# An antibody against the SPOR domain of RlpA

The antibody Fv followed here covered a patch of helices, strand and adjoining loops on the SPOR domain of RlpA, an endolytic peptidoglycan transglycosylase from Vibrio cholerae serotype O1. All structures and binding outcomes were computed rather than measured.

Target sequence: KNNALEYVIQVVSSQHIERVRTLAQNLGQNLSAPSFVESTNNTHRLFLGPFTDDDLTQTLLEQVKSAGYDSAFIKT

Starting antibody: VH: EVQLVQSGAEVKKPGSSVKVSCKASGYTFTFFNIHWVRQAPGQGLEWIGEITTFNGDTKYNQKFKDRATLTVDKSTSTAYMELSSLRSEDTAVYYCARSDEKDLGAYFSVWGQGTLVTVSS VL: DIQMTQSPSSVSASVGDRVTITCKASQSISDDLAWYQQKPGKSPKLLIYKASKLHSGVPSRFSDSGSGTDFTLTISSLQPEDFATYFCQQDYSYPLTFGGGTKVEIK

Computed backbone of the complex, before any changes:
Amino acid sequence: KNNALEYVIQVVSSQHIERVRTLAQNLGQNLSAPSFVESTNNTHRLFLGPFTDDDLTQTLLEQVKSAGYDSAFIKT
Amino acid sequence: EVQLVQSGAEVKKPGSSVKVSCKASGYTFTFFNIHWVRQAPGQGLEWIGEITTFNGDTKYNQKFKDRATLTVDKSTSTAYMELSSLRSEDTAVYYCARSDEKDLGAYFSVWGQGTLVTVSS
Amino acid sequence: DIQMTQSPSSVSASVGDRVTITCKASQSISDDLAWYQQKPGKSPKLLIYKASKLHSGVPSRFSDSGSGTDFTLTISSLQPEDFATYFCQQDYSYPLTFGGGTKVEIK
């Protein structure tokens, strides 16, 4: 591709930083996907990615939702 | 259907140990933690601890840290709680529980049926 | 540890009555509070989480108000199936702790 479009999946936002970090390890391992956490004040957001493949990202989003994280969504 | 099914009632002597099982079904076991809570007869609820099912990490109520051991067997989707050095005041119904929490709160929406452990001298 | 103090310990009420149950935390727990209903011989059932959110399938006659340290569960019009014991629980800090319970009985 001429353009490096990057997608991330925002899985959950929580005030429980240790639980966010634990979930990041879990999903990263179980889905074979990179994960990272961004924090603003007392809010901690879990992301999977970055990805460049739109179809892969949609597939992972559906897996994340089926695992019980129904509010997950893709960001660019 | 999401279910947690526990092992049957037990009668134990003081000083012995008990191991209660909690078999999960209807969901991906490693995606949710398991908590253990007990209730003495006619009393309230007391949190024992939590196990992170995907890696086995535990958090314990300090009251139980020296006597309680939480484990999991991922291959059978089963969590275990072992309580050692039993005393009569350990007589209680023991529950396993799981949350569906979207913001990662520990709010228990799924409970096992409970396991009565009676400690009698 | 955060102590959760419920009051009253019991209440006698009739079908159709409005029932209120209070839960006081020994320190601020923000909105990290849940309410449970328990009938004799049964596991607790989640009613409300995050101090205000009704769990799926729970009737709208159940509600919560409050934040910080003082929380109130309200049953707006008591039904026969509501005679039970109610517990609050905080998830602000470990160890997780429950209130002592409030038994709602037939008058």

Numbering runs sequentially along each chain. At the start, heavy-chain CDR-H1 lay across target Asn26, Asn30 and Ala67 to Tyr69, while CDR-H3 reached target Val12, Ser14 and Arg19. Light-chain Asp91 and Tyr94 also met that arginine.

## CDR-H1 and CDR-H2 along the helix

With tyrosine in place of both heavy-chain Phe31 and Phe54, engagement with the target likely remained steady. The added hydroxyls brought hydrogen bonds to target Asn30 and Gln29, respectively, but heavy-chain Thr30 lost its backbone bond to target Asn26. Neither edit was kept.

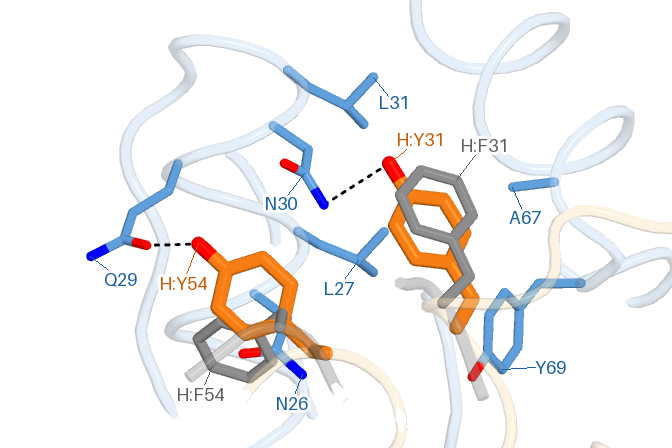
Tyrosines (orange) in place of heavy-chain Phe31 and Phe54 (gray), with target residues including Asn26, Gln29 and Asn30 (blue). The close-ups each come from a single predicted structure, whose polar contacts are dashed; the text goes by what most predictions agree on, which may be fewer bonds.

Per the model, tyrosine in place of heavy-chain Thr30, with serine in place of light-chain Lys50, probably boosted affinity. Tyr30 kept the backbone bond to target Asn26 and added packing on target Asn30, while heavy-chain Phe31 reached target Leu31. Light-chain Lys50 had only grazed target Gln15, and serine made no consistent contact. Both edits were carried forward, though this variant could not separate their effects.

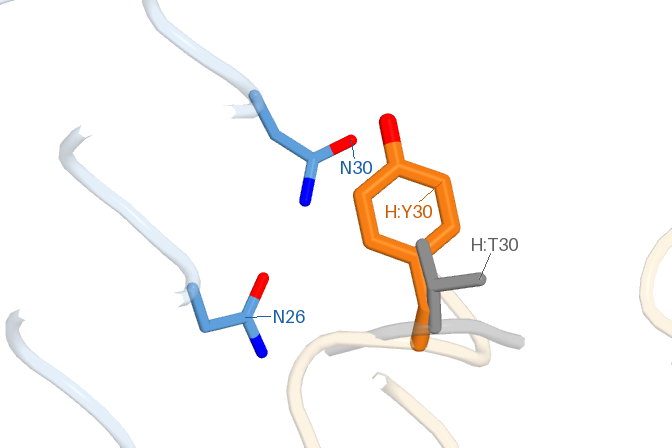
Tyrosine in place of heavy-chain Thr30, with target Asn26 and Asn30.

## CDR-H3 near the target's charges

Tyrosine in place of heavy-chain Ala106 appeared detrimental to predicted binding and was dropped. The ring packed against target Arg19, which alanine had scarcely reached, but light-chain Tyr94 lost its hydrogen bond to that arginine. The bulk may have disturbed a more useful polar contact.

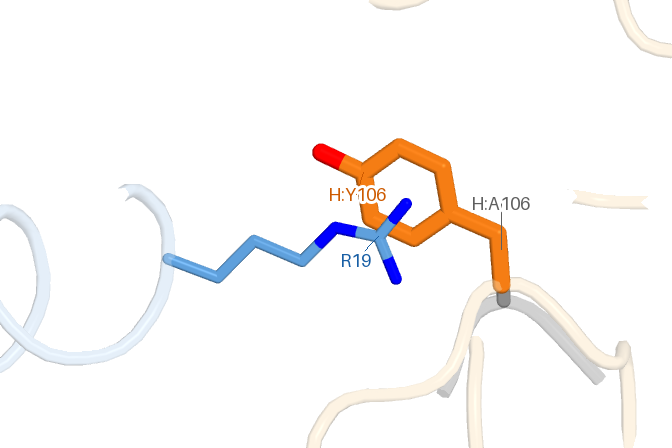
Tyrosine in place of heavy-chain Ala106, with target Arg19.

With tyrosine in place of heavy-chain Glu101, modelled engagement stayed about level. Both side chains rested on target Gly68 and Tyr69. The edit removed a negative charge near target Asp70, and heavy-chain Thr28 gained a backbone bond to target Ala67, so the contacts did not explain the lack of benefit. Glutamate stayed.

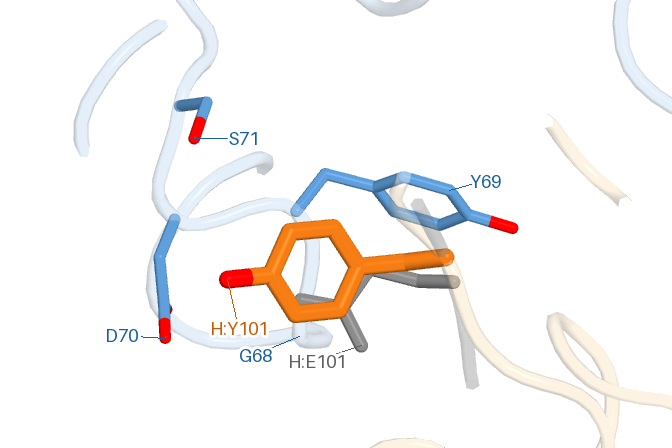
Tyrosine in place of heavy-chain Glu101, with target Gly68 to Ser71.

## CDR-H1 between helix and loop

Tyrosine in place of heavy-chain Phe31, with threonine in place of heavy-chain Ala106, sharply lowered predicted affinity. Phe31 had bridged target Leu27, Leu31, Ala67 and Tyr69, and Ala106 had sat near target Arg19. The variant could not be placed reliably on the target, leaving no new contacts to interpret, and was discarded.

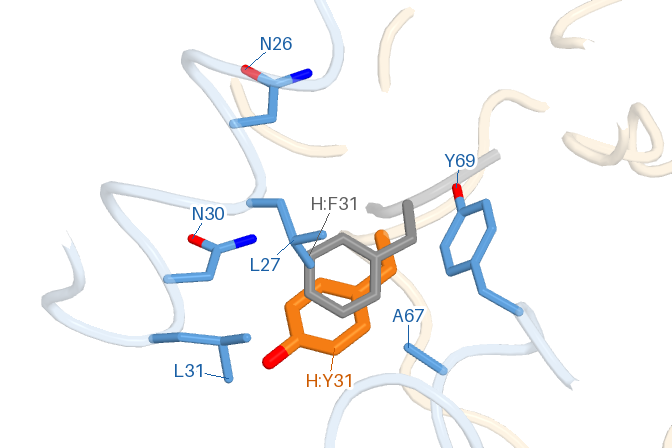
Tyrosine in place of heavy-chain Phe31, with target residues including Leu27, Leu31 and Tyr69.

Leucine in place of heavy-chain Phe32 appeared severely detrimental to modelled binding and was also discarded. Phenylalanine had covered target Ala67, Gly68 and Tyr69, whereas leucine gave no trustworthy complex. Glycine leaves its backbone exposed, and a flat ring may fit that surface better than a branched side chain.

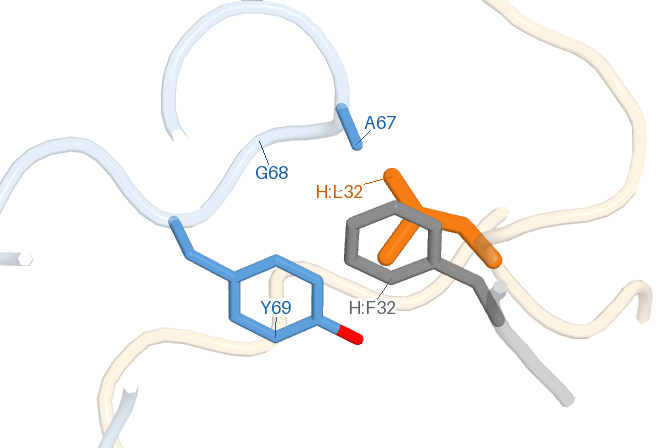
Leucine in place of heavy-chain Phe32, with target Ala67, Gly68 and Tyr69.

With tyrosine in place of heavy-chain Phe31 alone, predicted engagement held steady. Tyrosine kept the backbone bond to target Tyr69 but lost packing there and on target Leu31, while heavy-chain Lys59 gained a salt bridge to target Glu18. Phenylalanine stayed. The earlier pair's large loss therefore probably came from Thr106 or from the combination.

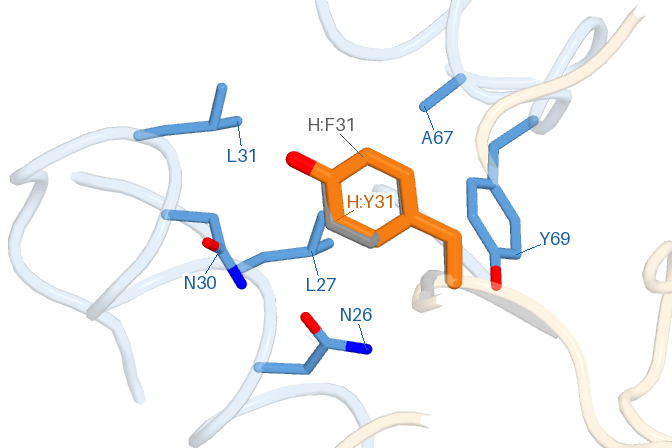
Tyrosine in place of heavy-chain Phe31, with target residues including Asn26, Asn30 and Ala67.

Restoring threonine in place of heavy-chain Tyr30 probably lowered affinity in the model. The backbone bond to target Asn26 survived, but packing on target Asn30 vanished, as did heavy-chain Phe31's contact with target Leu31. Because light-chain Ser50 remained, this reversal isolated a contribution from Tyr30, which was retained.

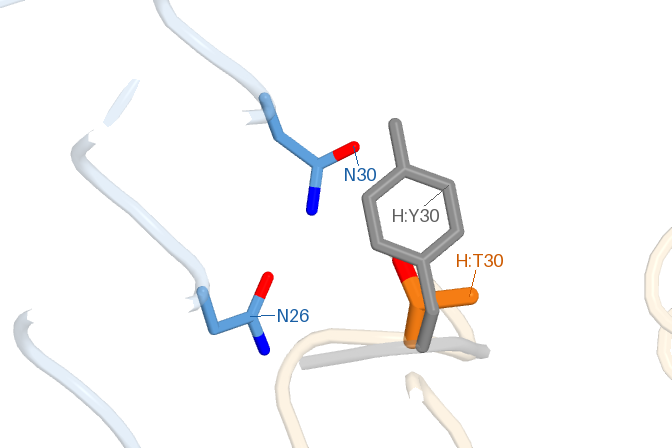
Threonine in place of heavy-chain Tyr30, with target Asn26 and Asn30.

Valine in place of heavy-chain Phe32, with glutamine in place of heavy-chain Gly105, appeared harmful to computed binding. Valine lost the packing on target Ala67 to Tyr69, while glutamine, like glycine, only brushed target His16 and Arg19. Heavy-chain Tyr30 traded its backbone bond to target Asn26 for a hydrogen bond to target Asn30. Neither edit was kept.

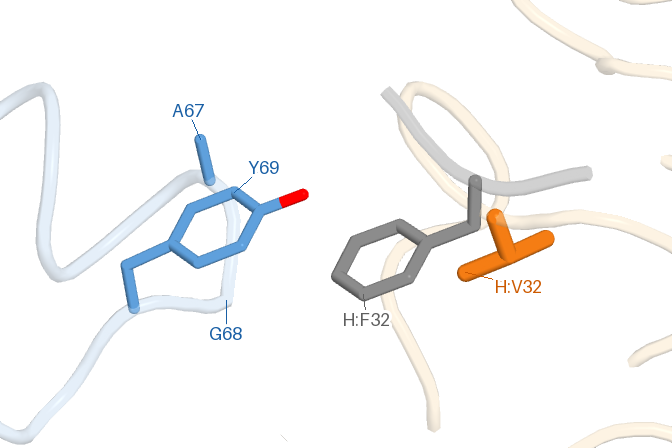
Valine in place of heavy-chain Phe32, with target Ala67, Gly68 and Tyr69.

With valine in place of heavy-chain Phe32 alone, predicted engagement faded too, so the loss did not require glutamine. Valine again made no lasting contact, and heavy-chain Tyr30 lost its bond to target Asn26 and its packing on target Asn30. The Phe32 ring, which stayed, may have helped seat its neighbours.

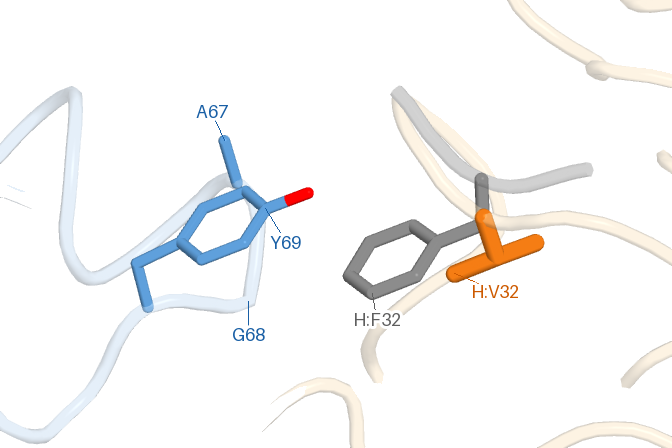
Valine in place of heavy-chain Phe32, shown with target Ala67 to Tyr69.

Per the model, tyrosine in place of heavy-chain Thr28 probably did not alter affinity. The ring extended threonine's packing on target Ala67 to target Ser66, but heavy-chain Phe32 came off target Gly68 and Tyr69. Gain and loss perhaps cancelled, and threonine stayed.

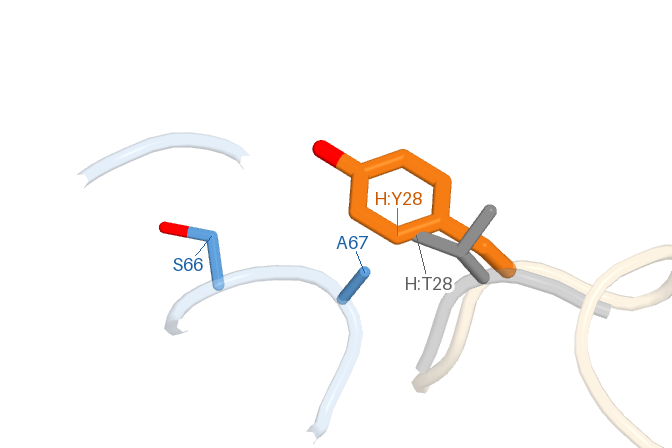
Tyrosine in place of heavy-chain Thr28, with target Ser66 and Ala67.

Asparagine in place of heavy-chain Tyr30 appeared detrimental to predicted binding and was dropped. Like threonine, it kept the backbone bond to target Asn26 without packing on target Asn30, and heavy-chain Phe31 again left target Leu31. Small polar side chains seemed unable to replace the ring's broad surface.

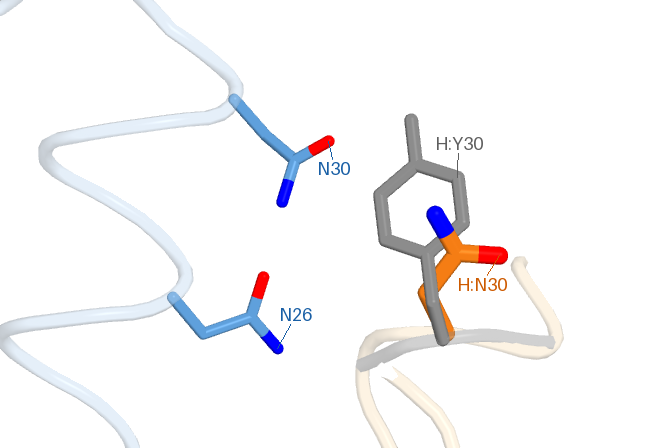
Asparagine in place of heavy-chain Tyr30, with target Asn26 and Asn30.

## CDR-H3 between strand and helix

With proline in place of heavy-chain Leu104, modelled engagement likely intensified, making this variant the best design so far. Proline kept the packing on target Val12, Ser14, Arg19 and Val20 but lost target Leu23. Lacking an amide hydrogen, it cannot donate a backbone bond, and the one to target Arg19 disappeared, as did heavy-chain Asp103's to target Ser14.

In exchange, heavy-chain Glu101 bonded to the backbone of target Asp70 and Ser71, and heavy-chain Thr28 to that of target Ala67. Proline restricts backbone rotation and may have held the loop in a better-fitting shape.

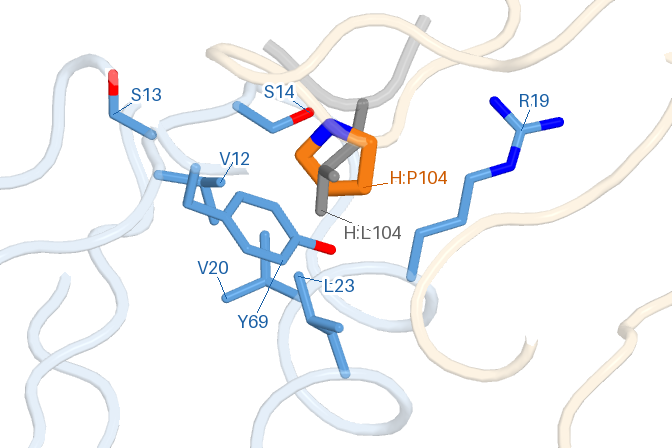
Proline in place of heavy-chain Leu104, with target residues including Val12, Ser14, Arg19 and Val20.

## CDR-H2 and its neighbouring loop

Tyrosine in place of heavy-chain Asn55 lowered expected affinity and was dropped. Asparagine had made no regular contact, whereas tyrosine lay against target Val8, Phe47, Lys75 and Thr76 and bonded to target Glu38 and Thr76. However, the antibody had docked differently, so these contacts were not simply additions to the existing interface.

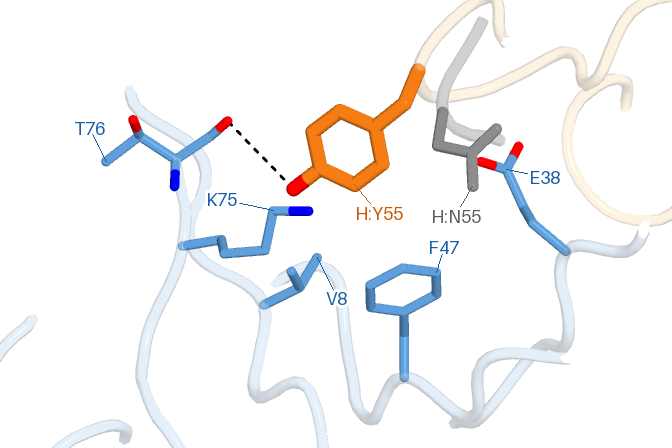
Tyrosine in place of heavy-chain Asn55, the old binder laid onto the new pose, with target Val8, Glu38, Phe47, Lys75 and Thr76.

Leucine in place of heavy-chain Phe32, with asparagine in place of heavy-chain Phe54, appeared highly damaging to computed binding. The first ring had covered target Gly68 and Tyr69, and the second target Asn26. No dependable arrangement emerged without them, and both stayed. Leucine alone had already caused a large loss, so asparagine's effect remained unknown.

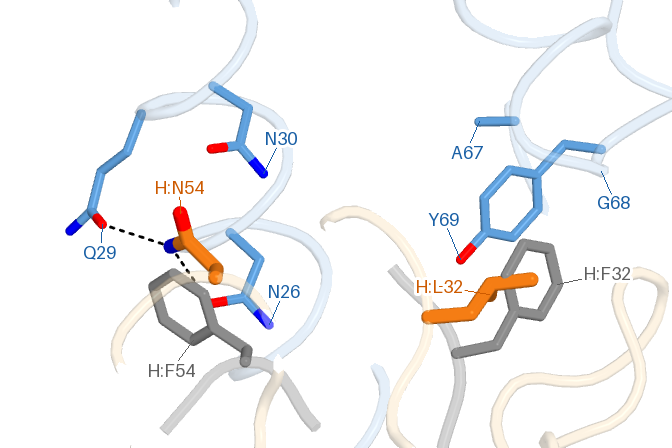
Leucine and asparagine in place of heavy-chain Phe32 and Phe54, with target residues including Asn26, Gly68 and Tyr69.

## The base of CDR-H3

With glycine in place of heavy-chain Ser109, predicted engagement strengthened, and the edit joined the best design so far. Neither residue consistently touched the target, so the contacts did not explain the gain. Glycine's backbone freedom might have helped the loop settle.

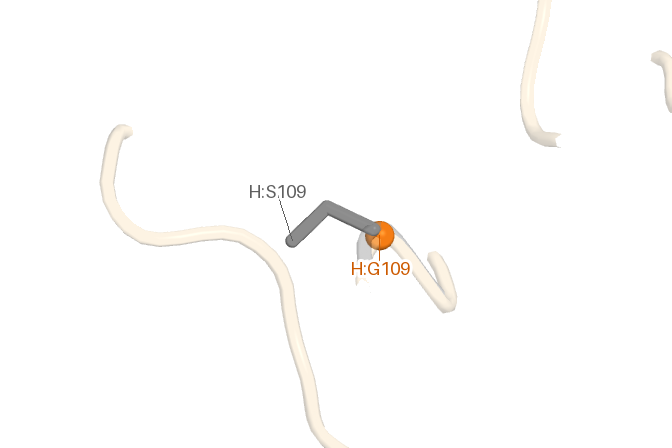
Glycine in place of heavy-chain Ser109, with no target residue near enough to draw.

## Across the heavy-chain loops

Asparagine in place of heavy-chain Tyr30, tried on this newer design, again lowered modelled affinity. As before, the backbone bond to target Asn26 persisted and the packing on target Asn30 went. Light-chain Asp91 also stopped resting on target His16. Tyrosine stayed.

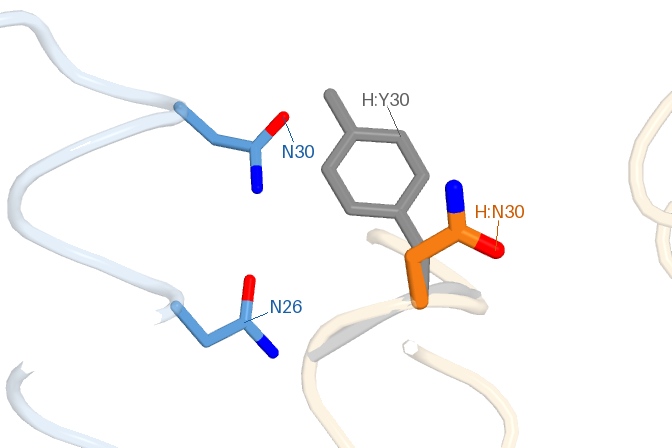
Asparagine in place of heavy-chain Tyr30, shown with target Asn26 and Asn30.

Tyrosine in place of heavy-chain Lys102 appeared detrimental to predicted binding and was dropped. It kept the packing on target Ser71 and added a hydrogen bond there, but lost lysine's backbone pairing with target Ser13. Heavy-chain Glu101 also lost its bonds to the target backbone and approached the like charge of target Asp70. Accommodating the ring probably shifted the loop.

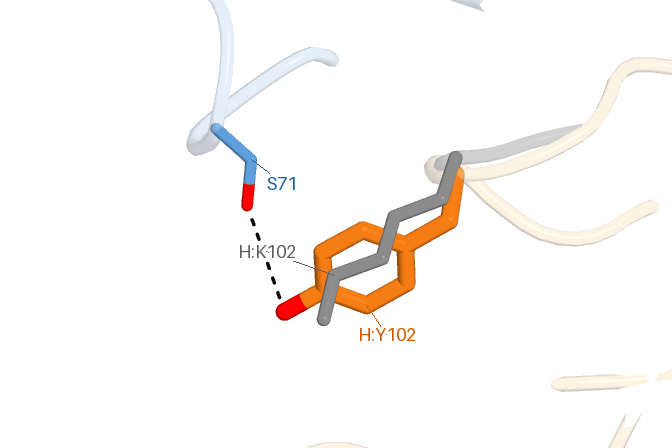
Tyrosine in place of heavy-chain Lys102, with target Ser71.

With tyrosine in place of heavy-chain Phe54, computed engagement remained about the same. Either ring lay on target Asn26, and tyrosine added a hydrogen bond to target Gln29, while light-chain Asp91 lost its packing on target His16. The new bond may merely have replaced one to water. Phenylalanine stayed.

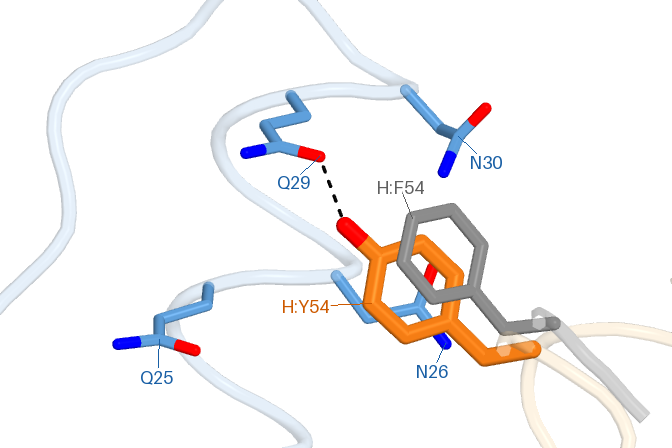
Tyrosine in place of heavy-chain Phe54, with target Gln25, Asn26, Gln29 and Asn30.

## The whole interface

The best design overall carried heavy-chain Tyr30, Pro104 and Gly109 and light-chain Ser50. It was predicted to bind far better than the starting antibody, through a confidently modelled interface.

Final antibody: VH: EVQLVQSGAEVKKPGSSVKVSCKASGYTFYFFNIHWVRQAPGQGLEWIGEITTFNGDTKYNQKFKDRATLTVDKSTSTAYMELSSLRSEDTAVYYCARSDEKDPGAYFGVWGQGTLVTVSS VL: DIQMTQSPSSVSASVGDRVTITCKASQSISDDLAWYQQKPGKSPKLLIYSASKLHSGVPSRFSDSGSGTDFTLTISSLQPEDFATYFCQQDYSYPLTFGGGTKVEIK

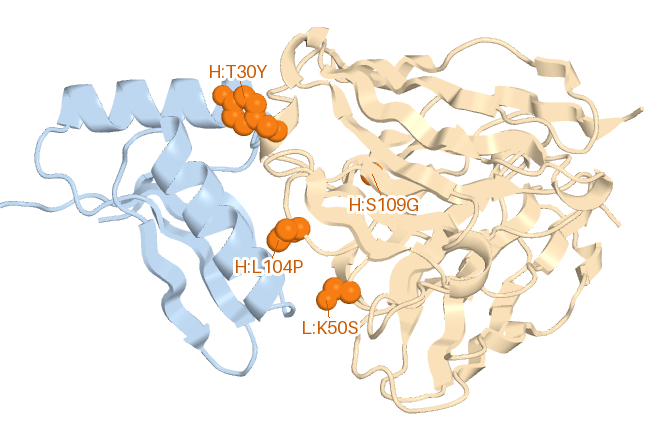
The final complex, with the target pale blue, the binder pale orange and side chains that differ from the start as orange spheres.

The predictions favored an aromatic stretch in heavy-chain CDR-H1: tyrosine at 30 against target Asn30, phenylalanine or tyrosine at 31 between target Leu27 and Ala67, and phenylalanine at 32 over target Gly68 and Tyr69. In CDR-H3 they favored keeping Lys102, its backbone paired with target Ser13, along with compact proline at 104 against target Val12 and Val20, small alanine at 106 and glycine at 109. Polar partners completed the final model, with heavy-chain Glu50 and light-chain Tyr94 holding target Arg19, and light-chain Ser50 and Asp91 bonding to target Gln15 and His16.

The predictions argued against small polar residues at heavy-chain 30, branched aliphatic ones at 32, and tyrosine at 55, 102 or 106. Tyrosine at heavy-chain 28, 54 or 101 was tolerated but brought no predicted gain.